A helical minibinder against an archaeal CoA-binding protein

The binder covers a patch of an archaeal CoA-binding protein made up of β-strands, the neighboring loops and the end of a helix. It is 66 residues long and meets this surface with its second and third helices. Every structure and binding outcome here comes from computation, and none from experiment.

Target sequence: MRIAIIGASKNREKFSNKAVRAYKENHHVVFPVNPNEREIEGLACYNSVFEIPLDIDAASIYLPPALGIKVADDIIKKKIKKVYLNPGSESDEIIRKLKKKRIQVLQECSIKAIGIDPEKYK

Starting binder: NERERLARILDFFRGTDEYEYVLFVARDFLREIEKTDDPEEARRLIRALLAYLEVQKRFEERRQRQ

Predicted structure:
């Protein structure tokens, strides 16, 4: 599947970086999103989820709630129907906003969601 | 010549550890290009694939120099 990793980081100790590596290794098409980066783990990095040139099956959010709510509009405009809110990214406001548009919201670690132990990645 | 550029970039990756993933993504783009009946959309997707691959080639070249 195609997944956007929103808030992806070049810092390999961050879970948002581990998510890029885990999904790439497990046969997913991965689109890192971070306006401050041009590439992450050898992958083209996009300024926003809306700029990704293909339809996206899921978004995984690694942003604090205040930043995450700003990204929710782009997710809705991109017509993404499934969103992972990783630990620390959750808020009642983002959940309500996404569910109002009938987007599936999963409040869980997106790495564990594909059966991968994040501790595998250093 | 966008088609020739694509072929050269894929040839570059053929000798690298990234080849299987790069080819996997390229096939996904090509699948979408074949689905659309709008020629401007097809051109947009071809250019998007080239832009994607150029970024990944630059990263791979830097990694090889280290």
């Amino acid at each position: 599947m195609r997944i956007a990793i929103i808030g992806a980081s070049k810092n390999r100790e961050k879970f948002s970086n581990k998510a890029v590596r885990a999904y790439k290794e497990n046969h997913h098409v991965v689109f890192p999103v971070n306006p401050n980066e041009r590439e992450i783990e050898g992958l083209a990095c996009y300024n926003s989820v809306f700029e990704i040139p293909l339809d996206i099956d899921a978004a995984s959010i690694y942003l604090p709630p205040a930043l995450g709510i700003k990204v929710a509009d782009d997710i809705i405009k991109k017509k993404i129907k499934k969103v992972y809110l990783n630990p620390g990214s959750e808020s009642d406001e983002i959940i309500r906003k996404l569910k109002k548009k009938r987007i599936q919201v999963l409040q869980e670690c997106s790495i564990k969601a594909i059966g991968i132990d994040p501790e595998k990645y250093k | 010549n966008e088609r020739e550029r694509l072929a050269r970039i894929l040839d570059f990756f053929r000798g690298t550890d990234e080849y299987e993933y790069v080819l996997f993504v390229a096939r996904d783009f090509l699948r979408e290009i074949e689905k659309t009946d709008d020629p401007e959309e097809a051109r947009r997707l071809i250019r998007a694939l080239l832009a994607y691959l150029e970024v990944q080639k630059r990263f791979e070249e830097r990694r090889q120099r280290q």

Each mutant carries substitutions in the binder and is compared with the template, the best design up to that point.

1. Glu18Gln + Asp28Tyr. In helix 2, Glu18 forms a salt bridge with target Lys24, while Asp28 forms one with target Arg2 and rests on target Val29. With these installed, the design is predicted to be an inferior binder. Gln18 hydrogen-bonds to target Lys24 and Tyr28 lies against target Met1, Arg2 and Val29, but the pose shifts and binder Glu32 also loses the arginine. The lost charge pairing may outweigh the added packing.

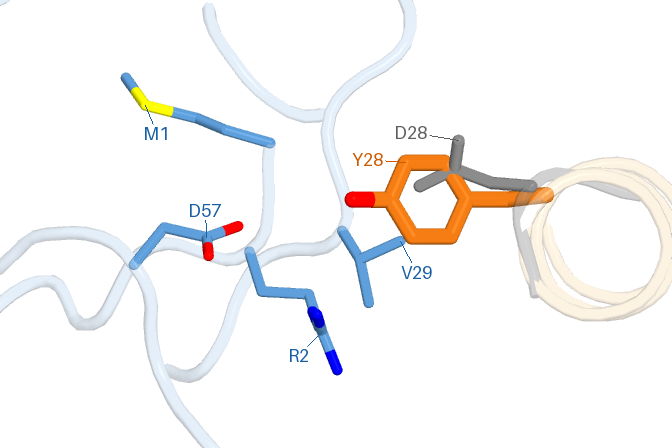
Asp28Tyr near target Met1, Arg2 and Val29, with the old binder laid onto the new pose, the old side chain gray, the new one orange and target residues blue. Only one of the repeated predictions is pictured each time, with dashes for its possible hydrogen bonds; a bond that most other predictions lack is treated as absent in the text.

2. Phe24Tyr + Phe29Tyr. Also in helix 2, Phe24 covers target His27, His28 and Val29, and Phe29 meets target Pro53 and Leu54. With both hydroxyls present, the binder's modelled hold loosens. The tyrosines hydrogen-bond to the target backbone at His27 and Asp55, respectively, but the pose moves and packing against target His28 and Pro53 is lost. The new bonds seem to be poor compensation.

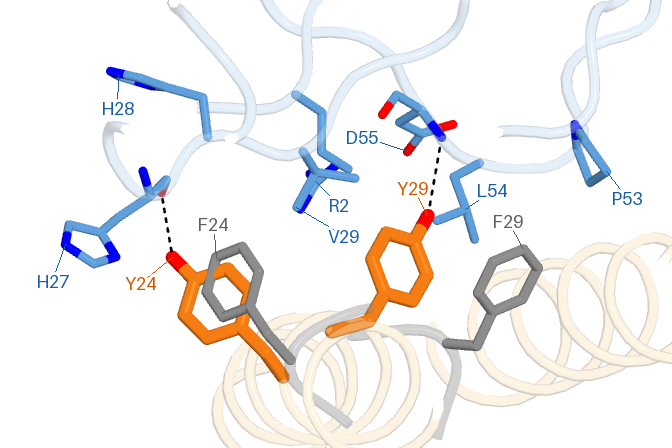
Phe24Tyr + Phe29Tyr beside target Arg2, His27, Val29, Leu54 and Asp55.

3. Glu32Asn + Phe59Val. Glu32, in helix 2, pairs with target Arg2 and touches target Leu54; Phe59, in helix 3, lies over target Glu39 and Gly42. Predicted affinity stays about level. Asn32 only grazes the arginine, and Val59 contacts target Glu39 and Ala44. The salt bridge may be dispensable, or the two substitutions may offset each other.

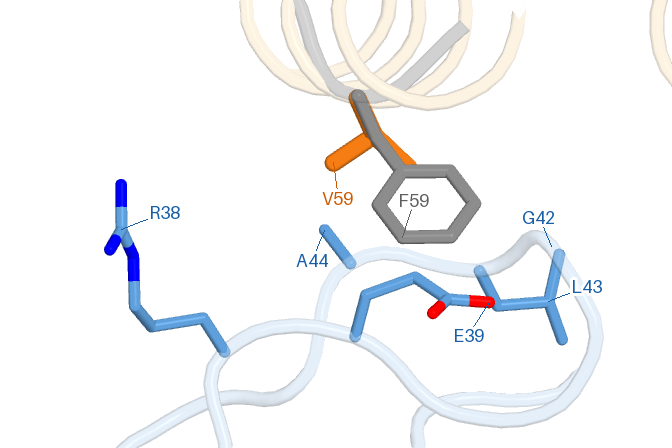
Phe59Val near target Glu39, Gly42 and Ala44, with the old binder overlaid on the new pose.

4. Leu45Tyr. Leu45, in helix 3, just brushes target Pro53 and Leu54. The computed effect on binding is strongly unfavorable. Tyr45 finds no lasting partner, and the hydrogen bonds from binder Tyr21 and Arg44 to the target backbone at His28 and Pro53 disappear. The larger ring may disturb how the helices sit.

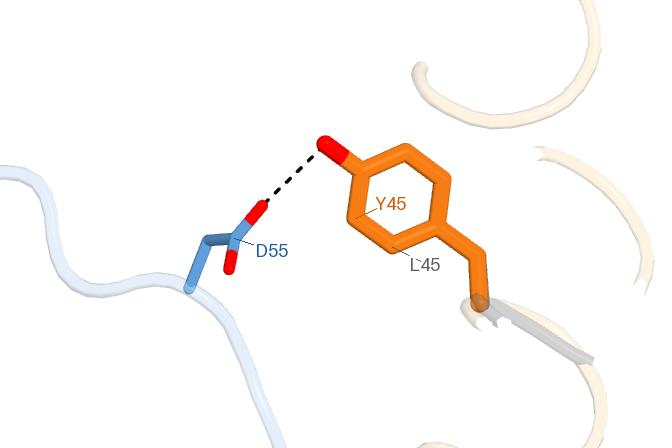
Leu45Tyr near target Asp55, with the old binder overlaid on the new pose.

5. Tyr21Glu + Glu32Met. Tyr21, in helix 2, lies against target Lys24 and Leu43 and hydrogen-bonds to the target backbone at His28 and Val30; Glu32 pairs with target Arg2. The binder is expected to bind far less tightly. Neither new residue keeps a stable contact, the pose shifts, and binder Glu18 loses its salt bridge. Glutamate probably cannot replace the ring's packing, though Met32 may share the blame.

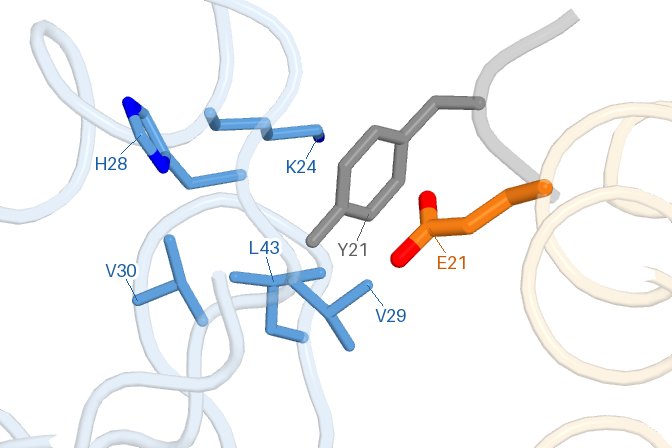
Tyr21Glu beside target Lys24, His28, Val30 and Leu43.

6. Glu32Asp. Glu32 both pairs with target Arg2 and packs against it and target Leu54. Shortening it gives a binder predicted to be inferior. Asp32 keeps the salt bridge but not the packing, and binder Phe29 leaves target Pro53. The charge alone appears insufficient, but mutant 3 shed the same packing at no net cost, so the contacts are an incomplete explanation.

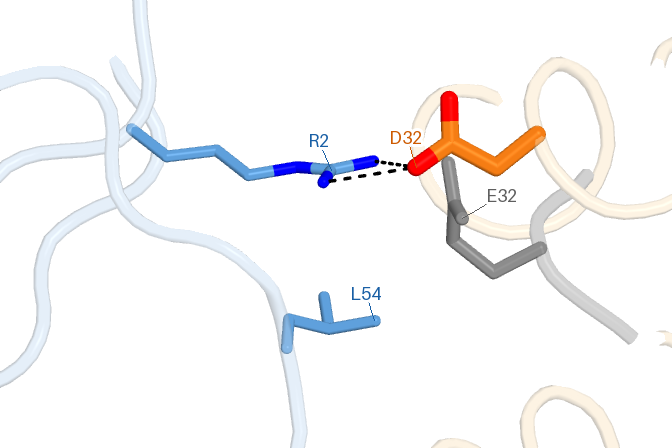
Glu32Asp beside target Arg2 and Leu54.

7. Tyr19Glu + Val22Ala. Neither of these helix 2 residues touches the target consistently. With both substitutions present, the modelled hold tightens, and this mutant becomes the template. The new residues also stay clear of the target, but binder Tyr52 now meets target Phe31 and hydrogen-bonds to the backbone of target Val30. The effect is presumably indirect, perhaps through how the helices settle together.

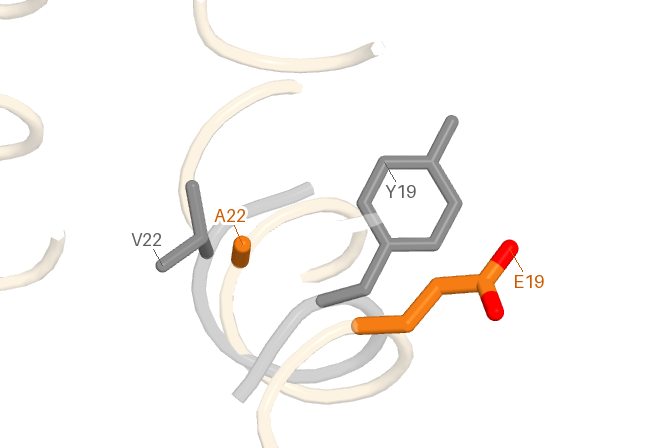
Tyr19Glu + Val22Ala, with no target residue close enough to be drawn.

8. Glu32Met + Arg62Asn. Glu32 forms a salt bridge with target Arg2, and Arg62, late in helix 3, forms one with target Glu39. The result is a large loss of predicted affinity. Met32 still packs against target Arg2 and Leu54, while Asn62 has no regular partner. Removing charge pairs at both ends of the interface together may be what costs so much.

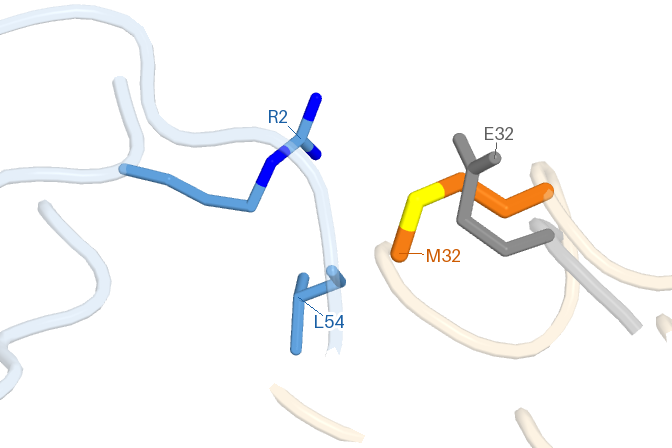
Glu32Met beside target Arg2 and Leu54.

9. Phe29Met. Phe29 sits against target Pro53 and Leu54. The computed effect on binding is unfavorable. Met29 keeps the leucine but trades the proline for target Arg2, the pose shifts, and binder Glu32 loses its packing. A flexible chain probably fills this hydrophobic spot less well than a flat ring.

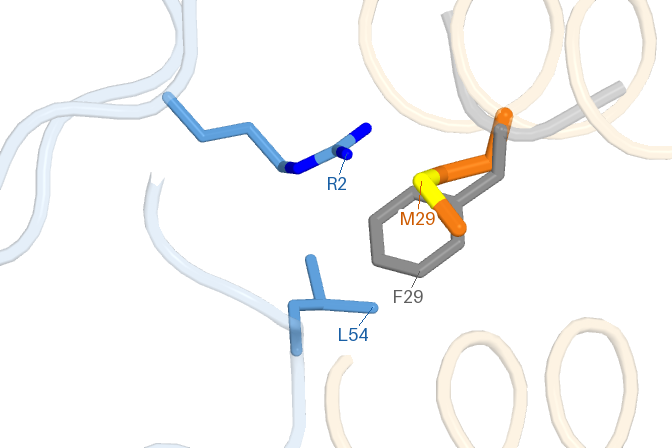
Phe29Met near target Arg2 and Leu54, with the old binder overlaid on the new pose.

10. Tyr21Gln + Tyr52Gln. Both tyrosines hydrogen-bond to the backbone of target Val30; Tyr21 also contacts target Lys24, His28 and Leu43, and Tyr52, in helix 3, target Phe31. The binder is expected to bind less tightly. Gln21 keeps only the lysine, while Gln52 touches target Leu43 and bonds to the backbone of target Ala44. The strand loses both rings and their hydrogen bonds, which is the likely cost.

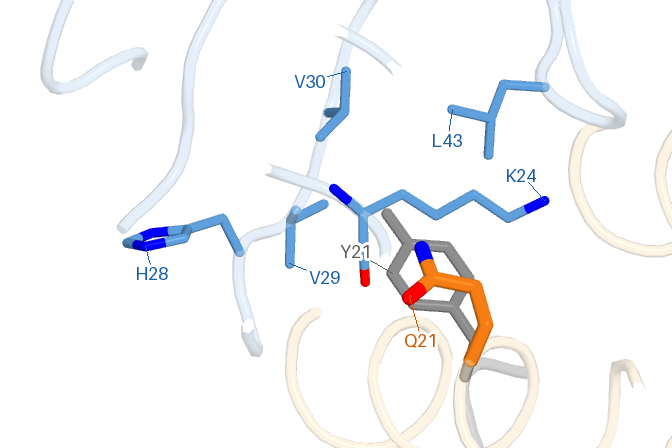
Tyr21Gln beside target Lys24, His28, Val30 and Leu43.

11. Phe59Tyr. In the template, Phe59 lies over target Glu39, Glu41 and Gly42. With tyrosine installed, the design is predicted to be a superior binder and becomes the template. Tyr59 stays on target Glu41 and Gly42, binder Tyr52 and Val55 reach target Leu43, and binder Phe29 reaches target Phe31. The hydroxyl makes no identified bond, but may suit this polar loop and let the binder seat more closely.

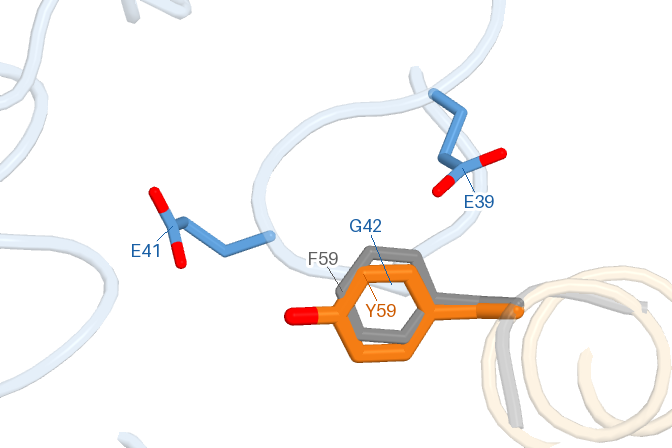
Phe59Tyr beside target Glu39, Glu41 and Gly42.

12. Phe24Leu + Asp28Thr. Phe24 covers target His27, His28 and Val29; Asp28 touches target Val29 and pairs with target Arg2. The modelled hold tightens, making this the new template. Leu24 keeps target His27 and Val29, Thr28 packs against the arginine and valine without a salt bridge, and binder Tyr21 gains the valine too. Compact side chains may fit better here, though neither can be credited alone.

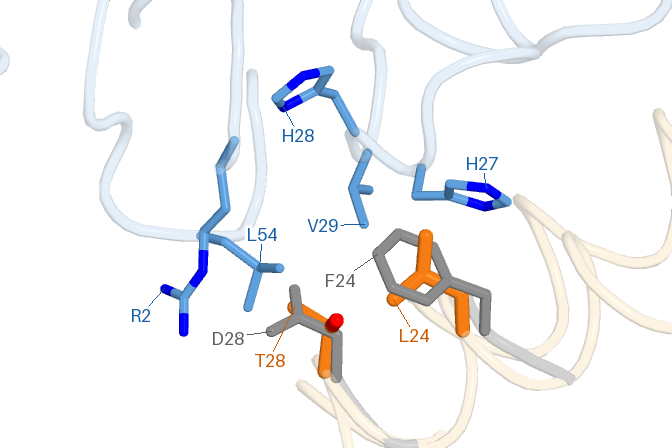
Phe24Leu + Asp28Thr beside target Arg2, His27 and Val29.

13. Tyr21Glu + Arg44Lys. Tyr21 contacts target Lys24, Val29, Val30 and Leu43, and Arg44, in helix 3, hydrogen-bonds to the backbone of target Pro53. Predicted affinity falls sharply. The complex cannot be placed with confidence, so no new contacts can be read. As in mutant 5, losing the tyrosine is a plausible cause, but it is not isolated.

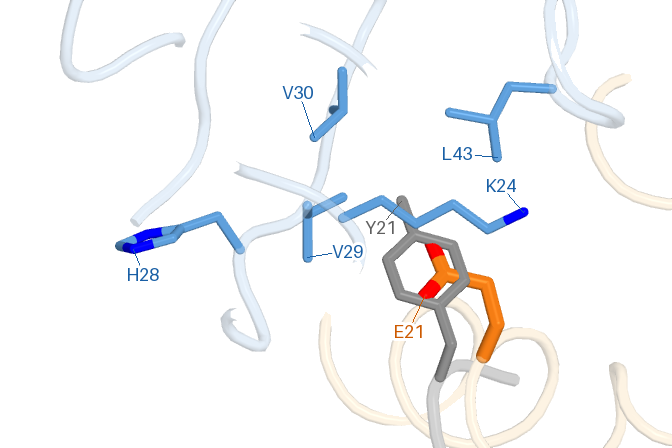
Tyr21Glu with target Lys24, Val29, Val30 and Leu43.

14. Phe29Leu + Arg44Lys. Phe29 now spans target Phe31, Pro53 and Leu54, and Arg44 bonds to that proline's backbone. The computed effect is strongly unfavorable. Leu29 reaches only target Leu54, and Lys44 makes no steady contact. Both have let go of the proline, which probably loosens this end of the interface.

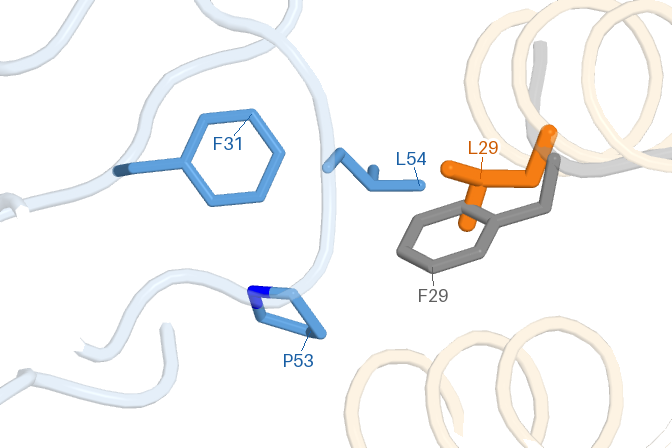
Phe29Leu beside target Phe31, Pro53 and Leu54.

15. Gln56Arg + Arg62Lys. In helix 3, Gln56 skims target Gly42 and Arg62 pairs with target Glu39. The binder is expected to bind about as tightly as the template, which is retained. Arg56 hydrogen-bonds to the backbone of target Glu41 but approaches the like charge of target Lys24, and Lys62 loses the salt bridge. Gains and losses may cancel.

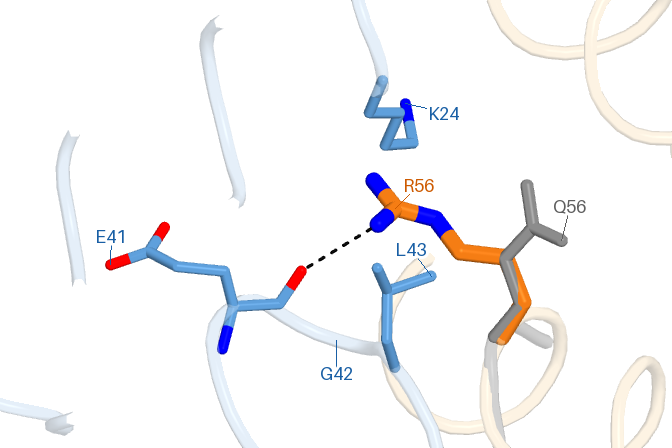
Gln56Arg beside target Lys24, Glu41 and Gly42.

16. Glu20Lys + Tyr21Leu. Glu20, in helix 2, lightly touches target His27; Tyr21 contacts target Lys24, Val29, Val30 and Leu43. With these installed, the design is predicted to be an inferior binder. Lys20 has no stable partner, Leu21 keeps only target Lys24, and binder Glu18 loses its salt bridge. Leucine lacks tyrosine's reach and hydroxyl, which suggests that hydrophobicity alone is insufficient.

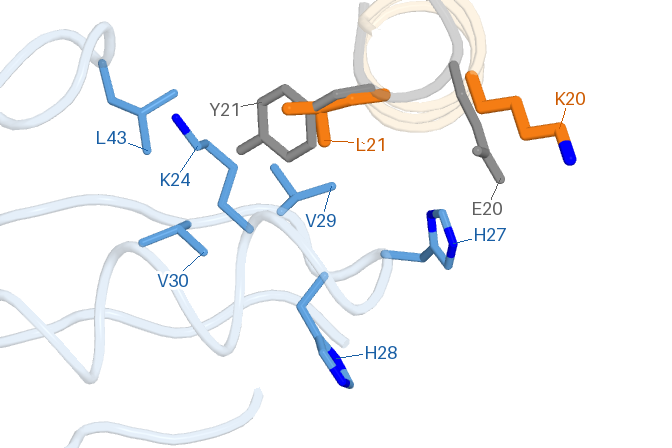
Glu20Lys + Tyr21Leu beside target Lys24, His27, Val29 and Leu43.

17. Phe29Leu. Phe29 spans target Phe31, Pro53 and Leu54. With this substitution alone, the modelled hold loosens greatly. Leu29 again keeps only target Leu54, and binder Glu32 loses its packing against target Arg2 and Leu54. This substitution could therefore account for mutant 14 by itself, probably because leucine cannot span the patch.

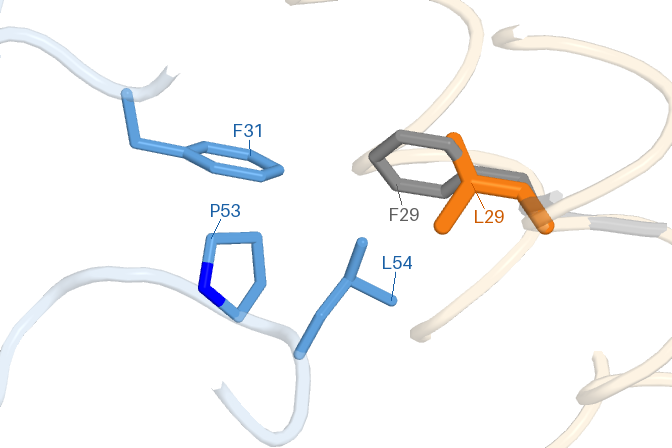
Phe29Leu beside target Phe31, Pro53 and Leu54.

18. Arg44Phe. Arg44 hydrogen-bonds to the backbone of target Pro53. Predicted affinity is about unchanged, and the template stays. Phe44 packs against the same proline, so a nonpolar contact apparently can stand in for the hydrogen bond.

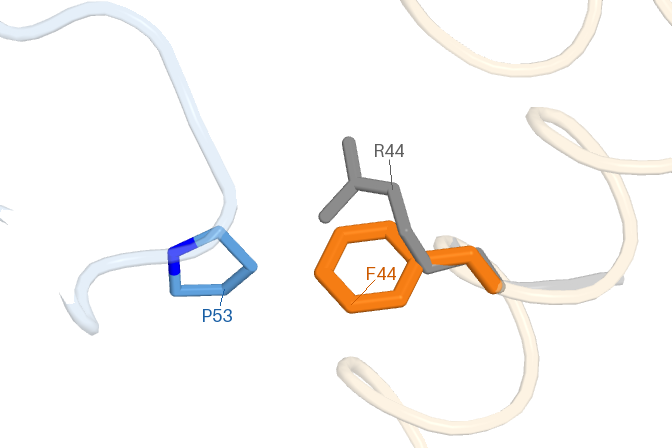
Arg44Phe beside target Pro53.

The best design is mutant 12, which carries Tyr19Glu + Val22Ala + Phe24Leu + Asp28Thr + Phe59Tyr. Its interface is modelled with confidence, and it is predicted to bind far better than the starting design.

Final binder: NERERLARILDFFRGTDEEEYALLVARTFLREIEKTDDPEEARRLIRALLAYLEVQKRYEERRQRQ

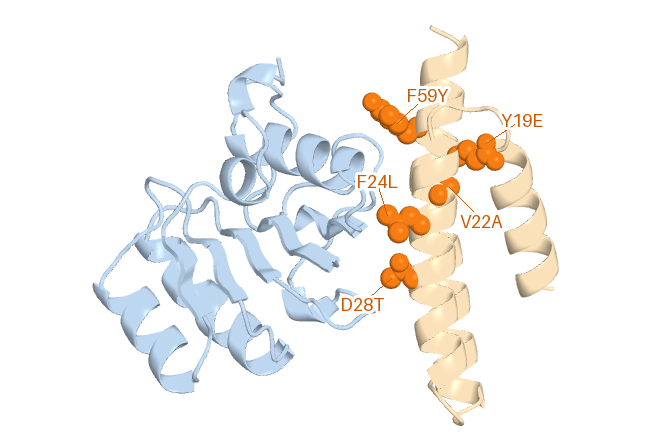
The whole final complex, with the target pale blue, the binder pale orange and the side chains that differ from the start shown as orange spheres.

The predictions favor a binder with aromatic side chains at the core of the interface. Binder Phe29 has the clearest support, spanning target Phe31, Pro53 and Leu54 where methionine and leucine fall short. Binder Tyr21 and Tyr52 combine packing with hydrogen bonds to the backbone of target Val30, and every mutant replacing either fares worse, though always with a second substitution. Tyrosine is preferred to phenylalanine at binder position 59, over target Glu41 and Gly42. Binder Leu24 and Thr28 are favored as a pair around target Val29, as are Glu19 and Ala22 away from the interface.

Around this core, binder Glu18, Glu32 and Arg62 pair with target Lys24, Arg2 and Glu39, although some mutants give up one of the last two bridges at no net cost. Binder position 44 accepts arginine or phenylalanine against target Pro53. The predictions argue against smaller side chains at binder positions 21 and 29, aspartate at 32, tyrosine at 45, and removing the charges at 32 and 62 together.